The target is an SH3 domain-containing protein from Vagococcus lutrae, possibly just one domain of it. Its binding site spans strands and loops, with a mix of nonpolar and charged side chains.

Target sequence: MPSKPETSKPQPAPSGWYAEKARFKSNQGNEPIMILDRVPNGKIIGKIYPGDKVKYDAVKHEDGYVWIRQTRSKGYGDIAIGKDNGVKRTESWGPCY

The starting 63-residue minibinder: EREAAIAFFARFYRRNAHRMPRRMRDFFLRLFFRLRRGDGVSFEDMRNFVEFVENGGFDDDDD

Backbone model:
Amino acid sequence: MPSKPETSKPQPAPSGWYAEKARFKSNQGNEPIMILDRVPNGKIIGKIYPGDKVKYDAVKHEDGYVWIRQTRSKGYGDIAIGKDNGVKRTESWGPCY
Amino acid sequence: EREAAIAFFARFYRRNAHRMPRRMRDFFLRLFFRLRRGDGVSFEDMRNFVEFVENGGFDDDDD
Repeated sequence: MPSKPETSKPQPAPSGWYAEKARFKSNQGNEPIMILDRVPNGKIIGKIYPGDKVKYDAVKHEDGYVWIRQTRSKGYGDIAIGKDNGVKRTESWGPCY
Repeated sequence: EREAAIAFFARFYRRNAHRMPRRMRDFFLRLFFRLRRGDGVSFEDMRNFVEFVENGGFDDDDD
């Protein structure tokens, strides 16, 4: 039986999609961020602008980016929210909360 | 044919990079290098990006 709680272990970088329900606000830089219909080579279906907020329900690390997934009435909106190097995030384009 | 498509996308980038924010330039180049090495990116994937840019997708003005 486990003899101690898990309270401060480093988390490995996730691979594949994992569930996370939160919000992202684009507040770093003054550039838009593309919304794709699927990661990583999907069609650009829109943009979010500095100051915009989106809700999401999944996160994935792929292709040098951190992606969030917004489930939509038709399919998905996948949004890059920063860069990573396969181990940790190296650039963030806004907070998740 | 494949080589001609790759040359077209390289030329497109050189001509249109100034219309793309840096984040979008990085994304284009990532797809382009995957296309060049045959790594799961199709001609259609790249064409979708090109069409978005050509339709003024990163421009703030109405066309």

Every structure and binding effect here comes from computation, not measurement. Each design edits the incumbent, the best binder so far, and is compared with it.

## Design 1

Q: What does Arg23Tyr + Leu31Ala, both in helix 2, do?

A: Predicted affinity is lower. Arg23 bridges to target Glu31 and hydrogen-bonds to the target backbone, while Leu31 rests against target Asn41. The variant cannot be placed reliably, so its contacts are unknown.

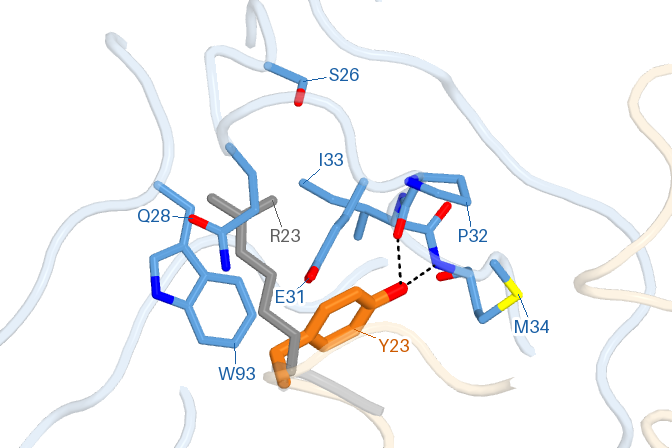
Arg23Tyr near target Gln28, Glu31 and Trp93, with the old side chain gray, the new one orange and target residues blue. The close-ups each come from a single predicted structure, whose polar contacts are dashed; the text goes by what most predictions agree on, which may be fewer bonds.

## Design 2

Q: How does Asp26Lys + Asn48Phe, in helices 2 and 3, fare?

A: The pair is predicted to destabilize the complex severely. Asp26 pairs with target Lys83, which a lysine would probably repel; Asn48 only grazes target Lys43. With no dependable pose, the cause stays uncertain.

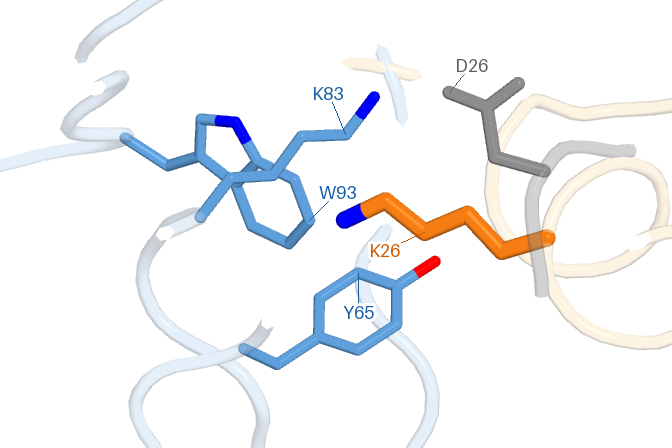
Asp26Lys, overlaid on the earlier pose, near target Tyr65, Lys83 and Trp93.

## Design 3

Q: What follows from Arg22His + Arg23Val in helix 2?

A: Predicted affinity decreases. Both arginines form salt bridges with target Glu31, and neither replacement is reliably positive. That plausibly explains the loss, though the new pose is uncertain.

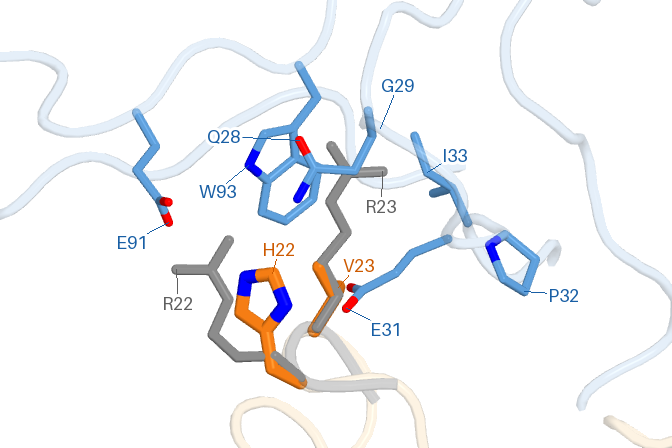
Arg22His + Arg23Val near target Gln28, Glu31 and Trp93.

## Design 4

Q: And Phe27Ala + Arg30Asp, further along that helix?

A: Predicted affinity is far lower, and no convincing pose emerges. Phe27 covers target Met34, Leu36 and Trp67, a greasy patch probably beyond alanine's reach. Arg30 pairs with target Asp63, which another acid would likely repel.

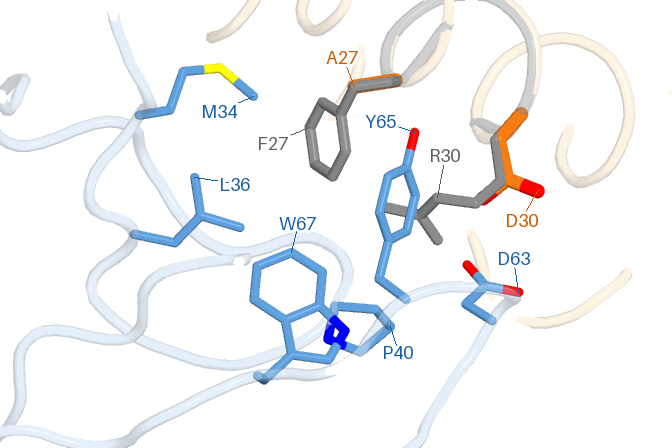
Phe27Ala + Arg30Asp, overlaid on the earlier pose, near target Met34, Asp63 and Trp67.

## Design 5

Q: What comes of Asp45Val + Phe58His, in helix 3 and the tail?

A: They are predicted to stabilize the complex, and both carry forward. Val45 gives up bonds to target Arg38 and Asn41 and touches target Gly42; His58 loses phenylalanine's contact with target Met34. Binder Glu44 gains a salt bridge to target Lys43 and binder Val41 meets target Asn41, so the benefit may be indirect.

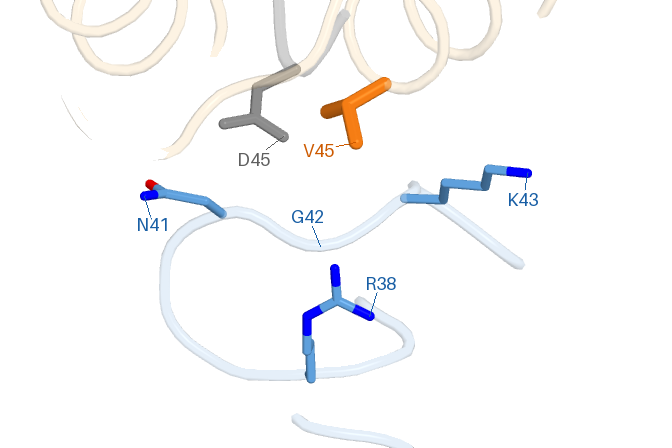
Asp45Val near target Arg38, Asn41, Gly42 and Lys43.

## Design 6

Q: What about Phe49Trp + Asp60Ser, again in helix 3 and the tail?

A: Predicted affinity increases, making this the incumbent. Phe49 reaches only target Ile44, whereas Trp49 adds target Met34 and Leu36 and hydrogen-bonds to the backbone of target Gly42. Position 60 makes no lasting contact either way, so the larger ring, with its NH donor, is the likelier cause.

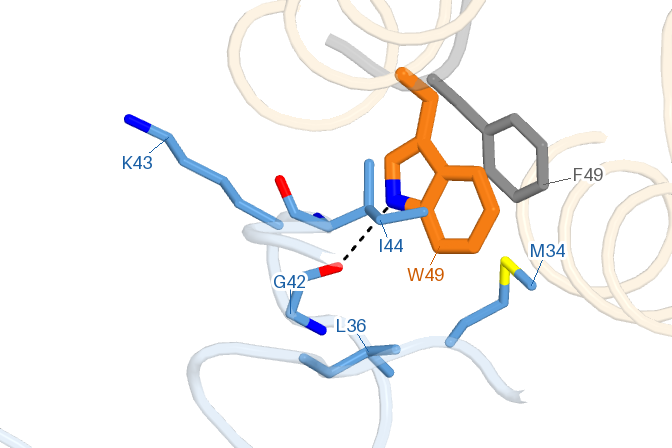
Phe49Trp near target Met34, Leu36, Gly42 and Ile44.

## Design 7

Q: How does the complex respond to Phe27Trp + Asn48Gln?

A: Predicted affinity decreases steeply. Phe27 sits against target Met34, Tyr65, Trp67 and Ala80, and Asn48 now hydrogen-bonds to the backbone of target Ile44. Either larger side chain might disturb that fit, but the pose is too uncertain to tell.

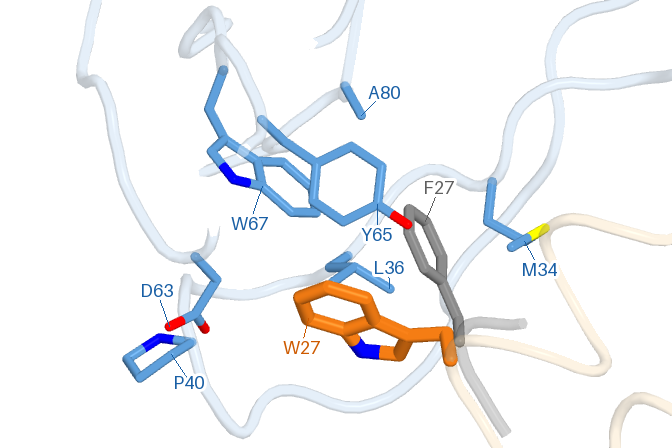
Phe27Trp near target Met34, Tyr65, Trp67 and Ala80.

## Design 8

Q: What is the effect of Arg22Glu + Phe52Trp, in helices 2 and 3?

A: The edits are predicted to destabilize the complex. Trp52 keeps phenylalanine's contacts and adds target Ile45 and a hydrogen bond to the backbone of target Ile44. Glu22, however, loses the salt bridge to target Glu31, and binder Arg23 loses contacts too. Placing acid beside acid may outweigh the extra packing.

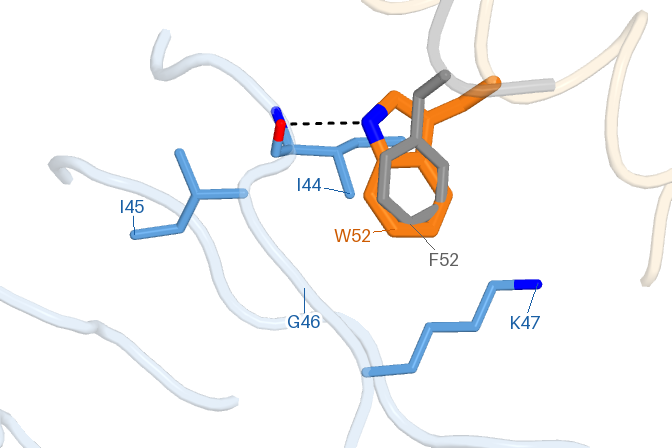
Phe52Trp near target Ile44, Ile45, Gly46 and Lys47.

## Design 9

Q: Where does Phe27His + Phe52Ile lead?

A: To lower predicted affinity. His27 retains only target Trp67, losing Met34, Tyr65 and Ala80. Ile52 retains target Ile44 but loses Gly46 and Lys47. Both positions seem to benefit from a broad nonpolar ring.

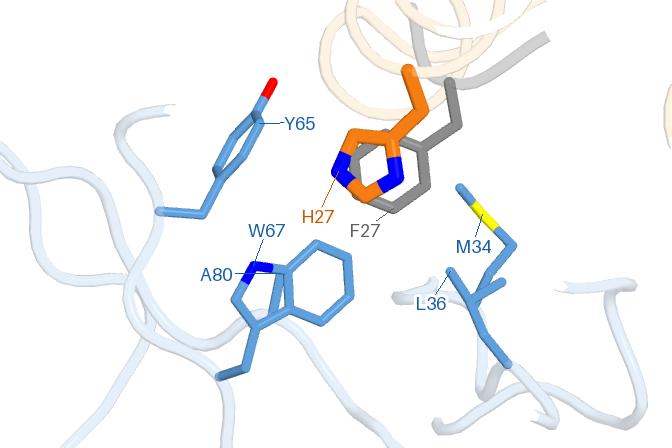
Phe27His near target Met34, Tyr65, Trp67 and Ala80.

## Design 10

Q: What happens with Leu35Tyr + Asp63Gln, in helix 2 and at the binder's tip?

A: Predicted affinity is higher, and both edits join the incumbent. Neither position touches the target consistently, before or after. Binder Arg22 gains a backbone hydrogen bond to target Glu31 while binder Arg23 loses its salt bridge there. These contacts leave the gain unexplained.

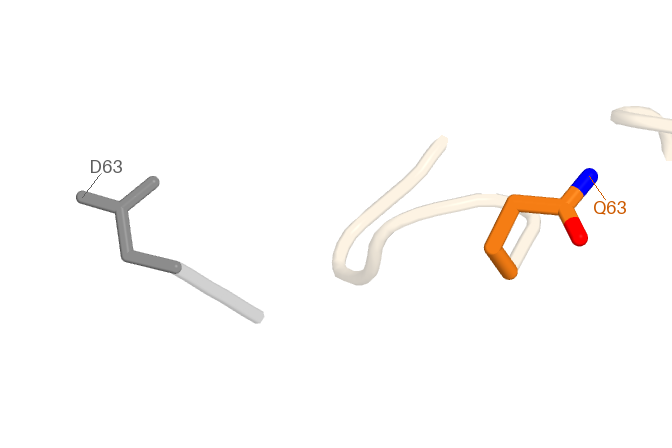
Binder edit Asp63Gln, with the old binder overlaid on the new pose and no target residue near enough to draw.

## Design 11

Q: What does Arg23Tyr + His58Phe bring?

A: A large decrease in predicted affinity. Tyr23 still touches target Trp93 and bonds to the backbone of target Pro32 and Met34, but loses arginine's bonds to target Gln28 and Glu31. Binder Arg22 also lets go of that glutamate. Position 58 only brushes the target either way, which points toward position 23.

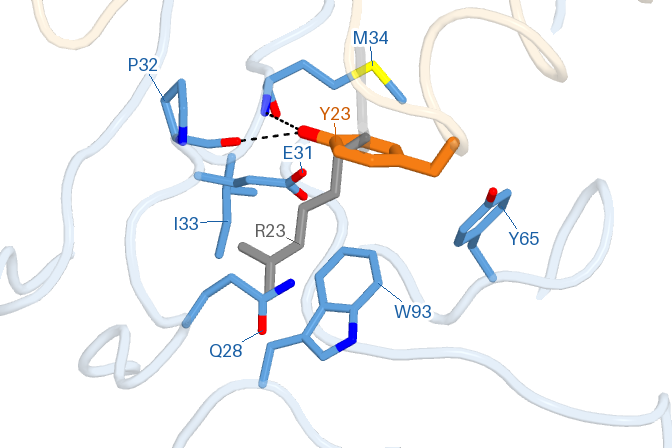
Arg23Tyr near target Gln28, Glu31, Pro32, Met34 and Trp93.

## Design 12

Q: And Arg23Tyr + Asp59Ser, with a different edit in the tail?

A: Predicted affinity is again much lower. Binder Tyr23 and Arg22 lose their bonds to target Glu31, and Ser59 drops aspartate's hydrogen bond to target Tyr49. The repetition suggests that tyrosine cannot replace arginine's long, flexible set of hydrogen-bond donors.

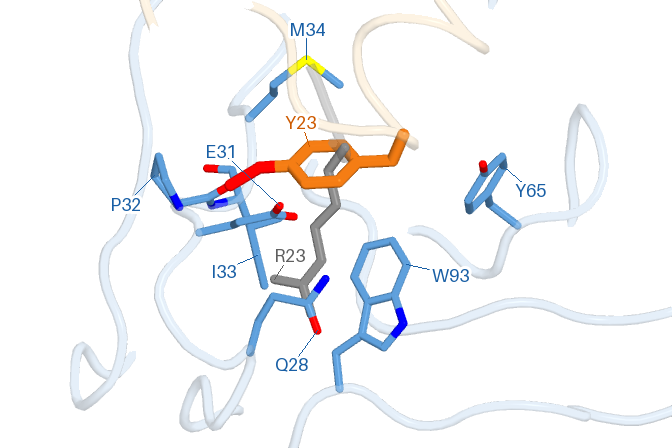
Arg23Tyr near target Glu31, Pro32, Ile33 and Trp93.

## Design 13

Q: How does Trp49Phe + His58Phe, restoring both starting residues, compare?

A: It is predicted to destabilize the complex. Phe49 keeps target Ile44 but loses target Met34, Leu36 and the Gly42 hydrogen bond, while Phe58 makes only glancing contact. This mirrors design 6 and strengthens the case for tryptophan.

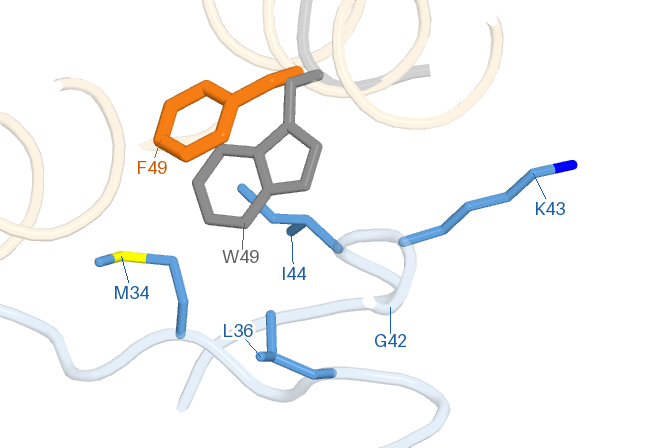
Trp49Phe near target Met34, Leu36, Gly42 and Ile44.

## Design 14

Q: What results from Asn48Leu + Trp49Leu in helix 3?

A: Predicted affinity decreases sharply, with no trustworthy pose. The original residues hydrogen-bond to the backbone of target Ile44 and Gly42. Leucine side chains cannot, and Leu49 probably covers less nonpolar surface too.

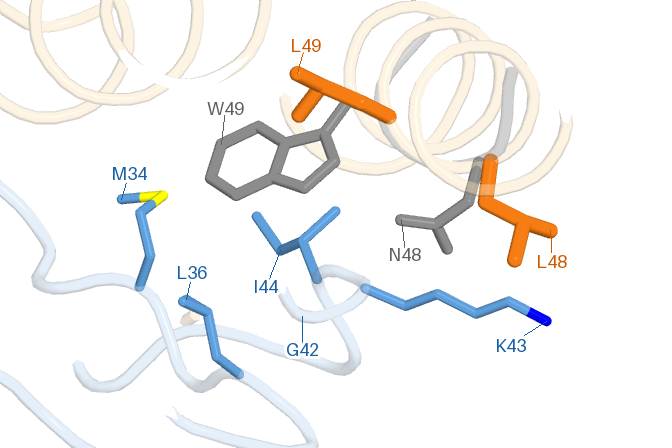
Asn48Leu + Trp49Leu, overlaid on the earlier pose, near target Met34, Gly42 and Ile44.

## Design 15

Q: How about Phe27Trp + Leu31Thr in helix 2?

A: Predicted affinity is lower. Trp27 keeps all of phenylalanine's partners and adds target Ala80, so the ring can fit. But Thr31 loses target Asn41, and binder Arg22 loses salt bridges to target Glu31 and Glu91. Either edit could be responsible.

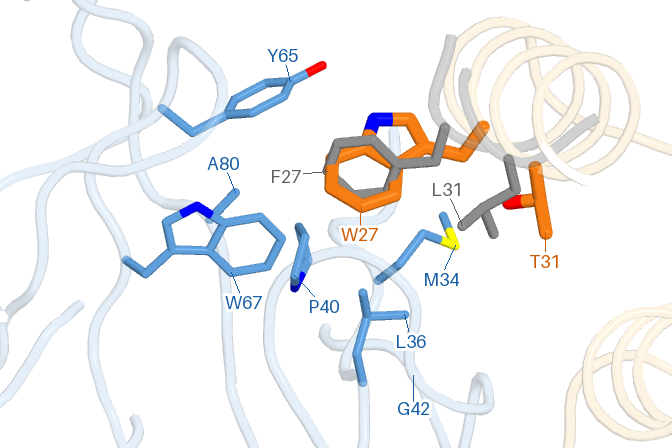
Phe27Trp + Leu31Thr near target Met34, Leu36, Tyr65, Trp67 and Ala80.

## Design 16

Q: What does Pro21Phe + Arg22Gln, where a loop enters helix 2, change?

A: Predicted affinity is about the same, and the incumbent stays. Phe21 extends proline's contact with target Pro32 to Glu31 and Met34. Gln22 loses both salt bridges but escapes the like charge of target Lys83, and binder Arg23 regains its bridge to target Glu31. Gains and losses may cancel.

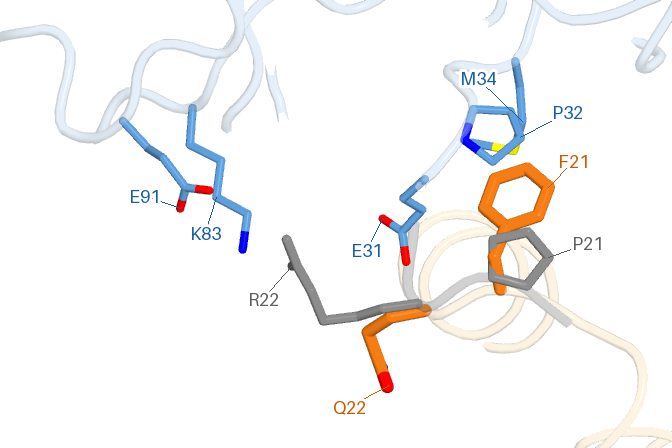
Pro21Phe + Arg22Gln near target Glu31, Pro32, Met34, Lys83 and Glu91.

## What the target wants

The best overall is design 10, carrying Leu35Tyr + Asp45Val + Phe49Trp + Phe58His + Asp60Ser + Asp63Gln. Its predicted affinity is far higher than the start's, and its interface is modelled with confidence.

Final sequence: EREAAIAFFARFYRRNAHRMPRRMRDFFLRLFFRYRRGDGVSFEVMRNWVEFVENGGHDSDDQ

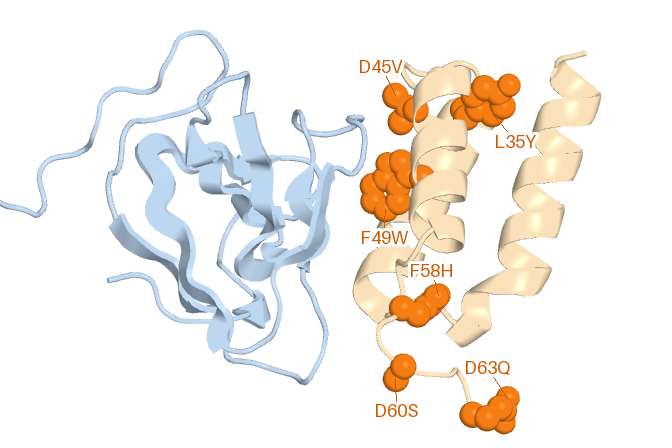
The final complex, with the target pale blue, the binder pale orange and side chains that differ from the start as orange spheres.

The predictions favor an aromatic center: binder Phe27 against target Met34, Leu36, Tyr65 and Trp67; binder Trp49 across target Met34, Leu36 and Ile44, bonding to Gly42; and binder Phe52 over target Ile44, Gly46 and Lys47.

Around it they favor complementary polar groups. Binder Arg23 holds the target's Gln28 and Glu31 loop, binder Arg30 and Arg34 meet target Asp63, binder Glu44 meets target Lys43, and binder Asn48 bonds to the backbone of target Ile44. Binder Arg22 pairs with target Glu31, though glutamine is tolerated there alongside Phe21.

Since edits always come in pairs, lessons about single positions remain inferences. The predictions argue against smaller residues at binder positions 27, 31, 49 and 52, replacing Arg23 or Asn48, and reversing the charge at 22, 26 or 30. Enlarging Phe27 or Phe52 to tryptophan can add contacts, but brings no predicted gain in these pairings.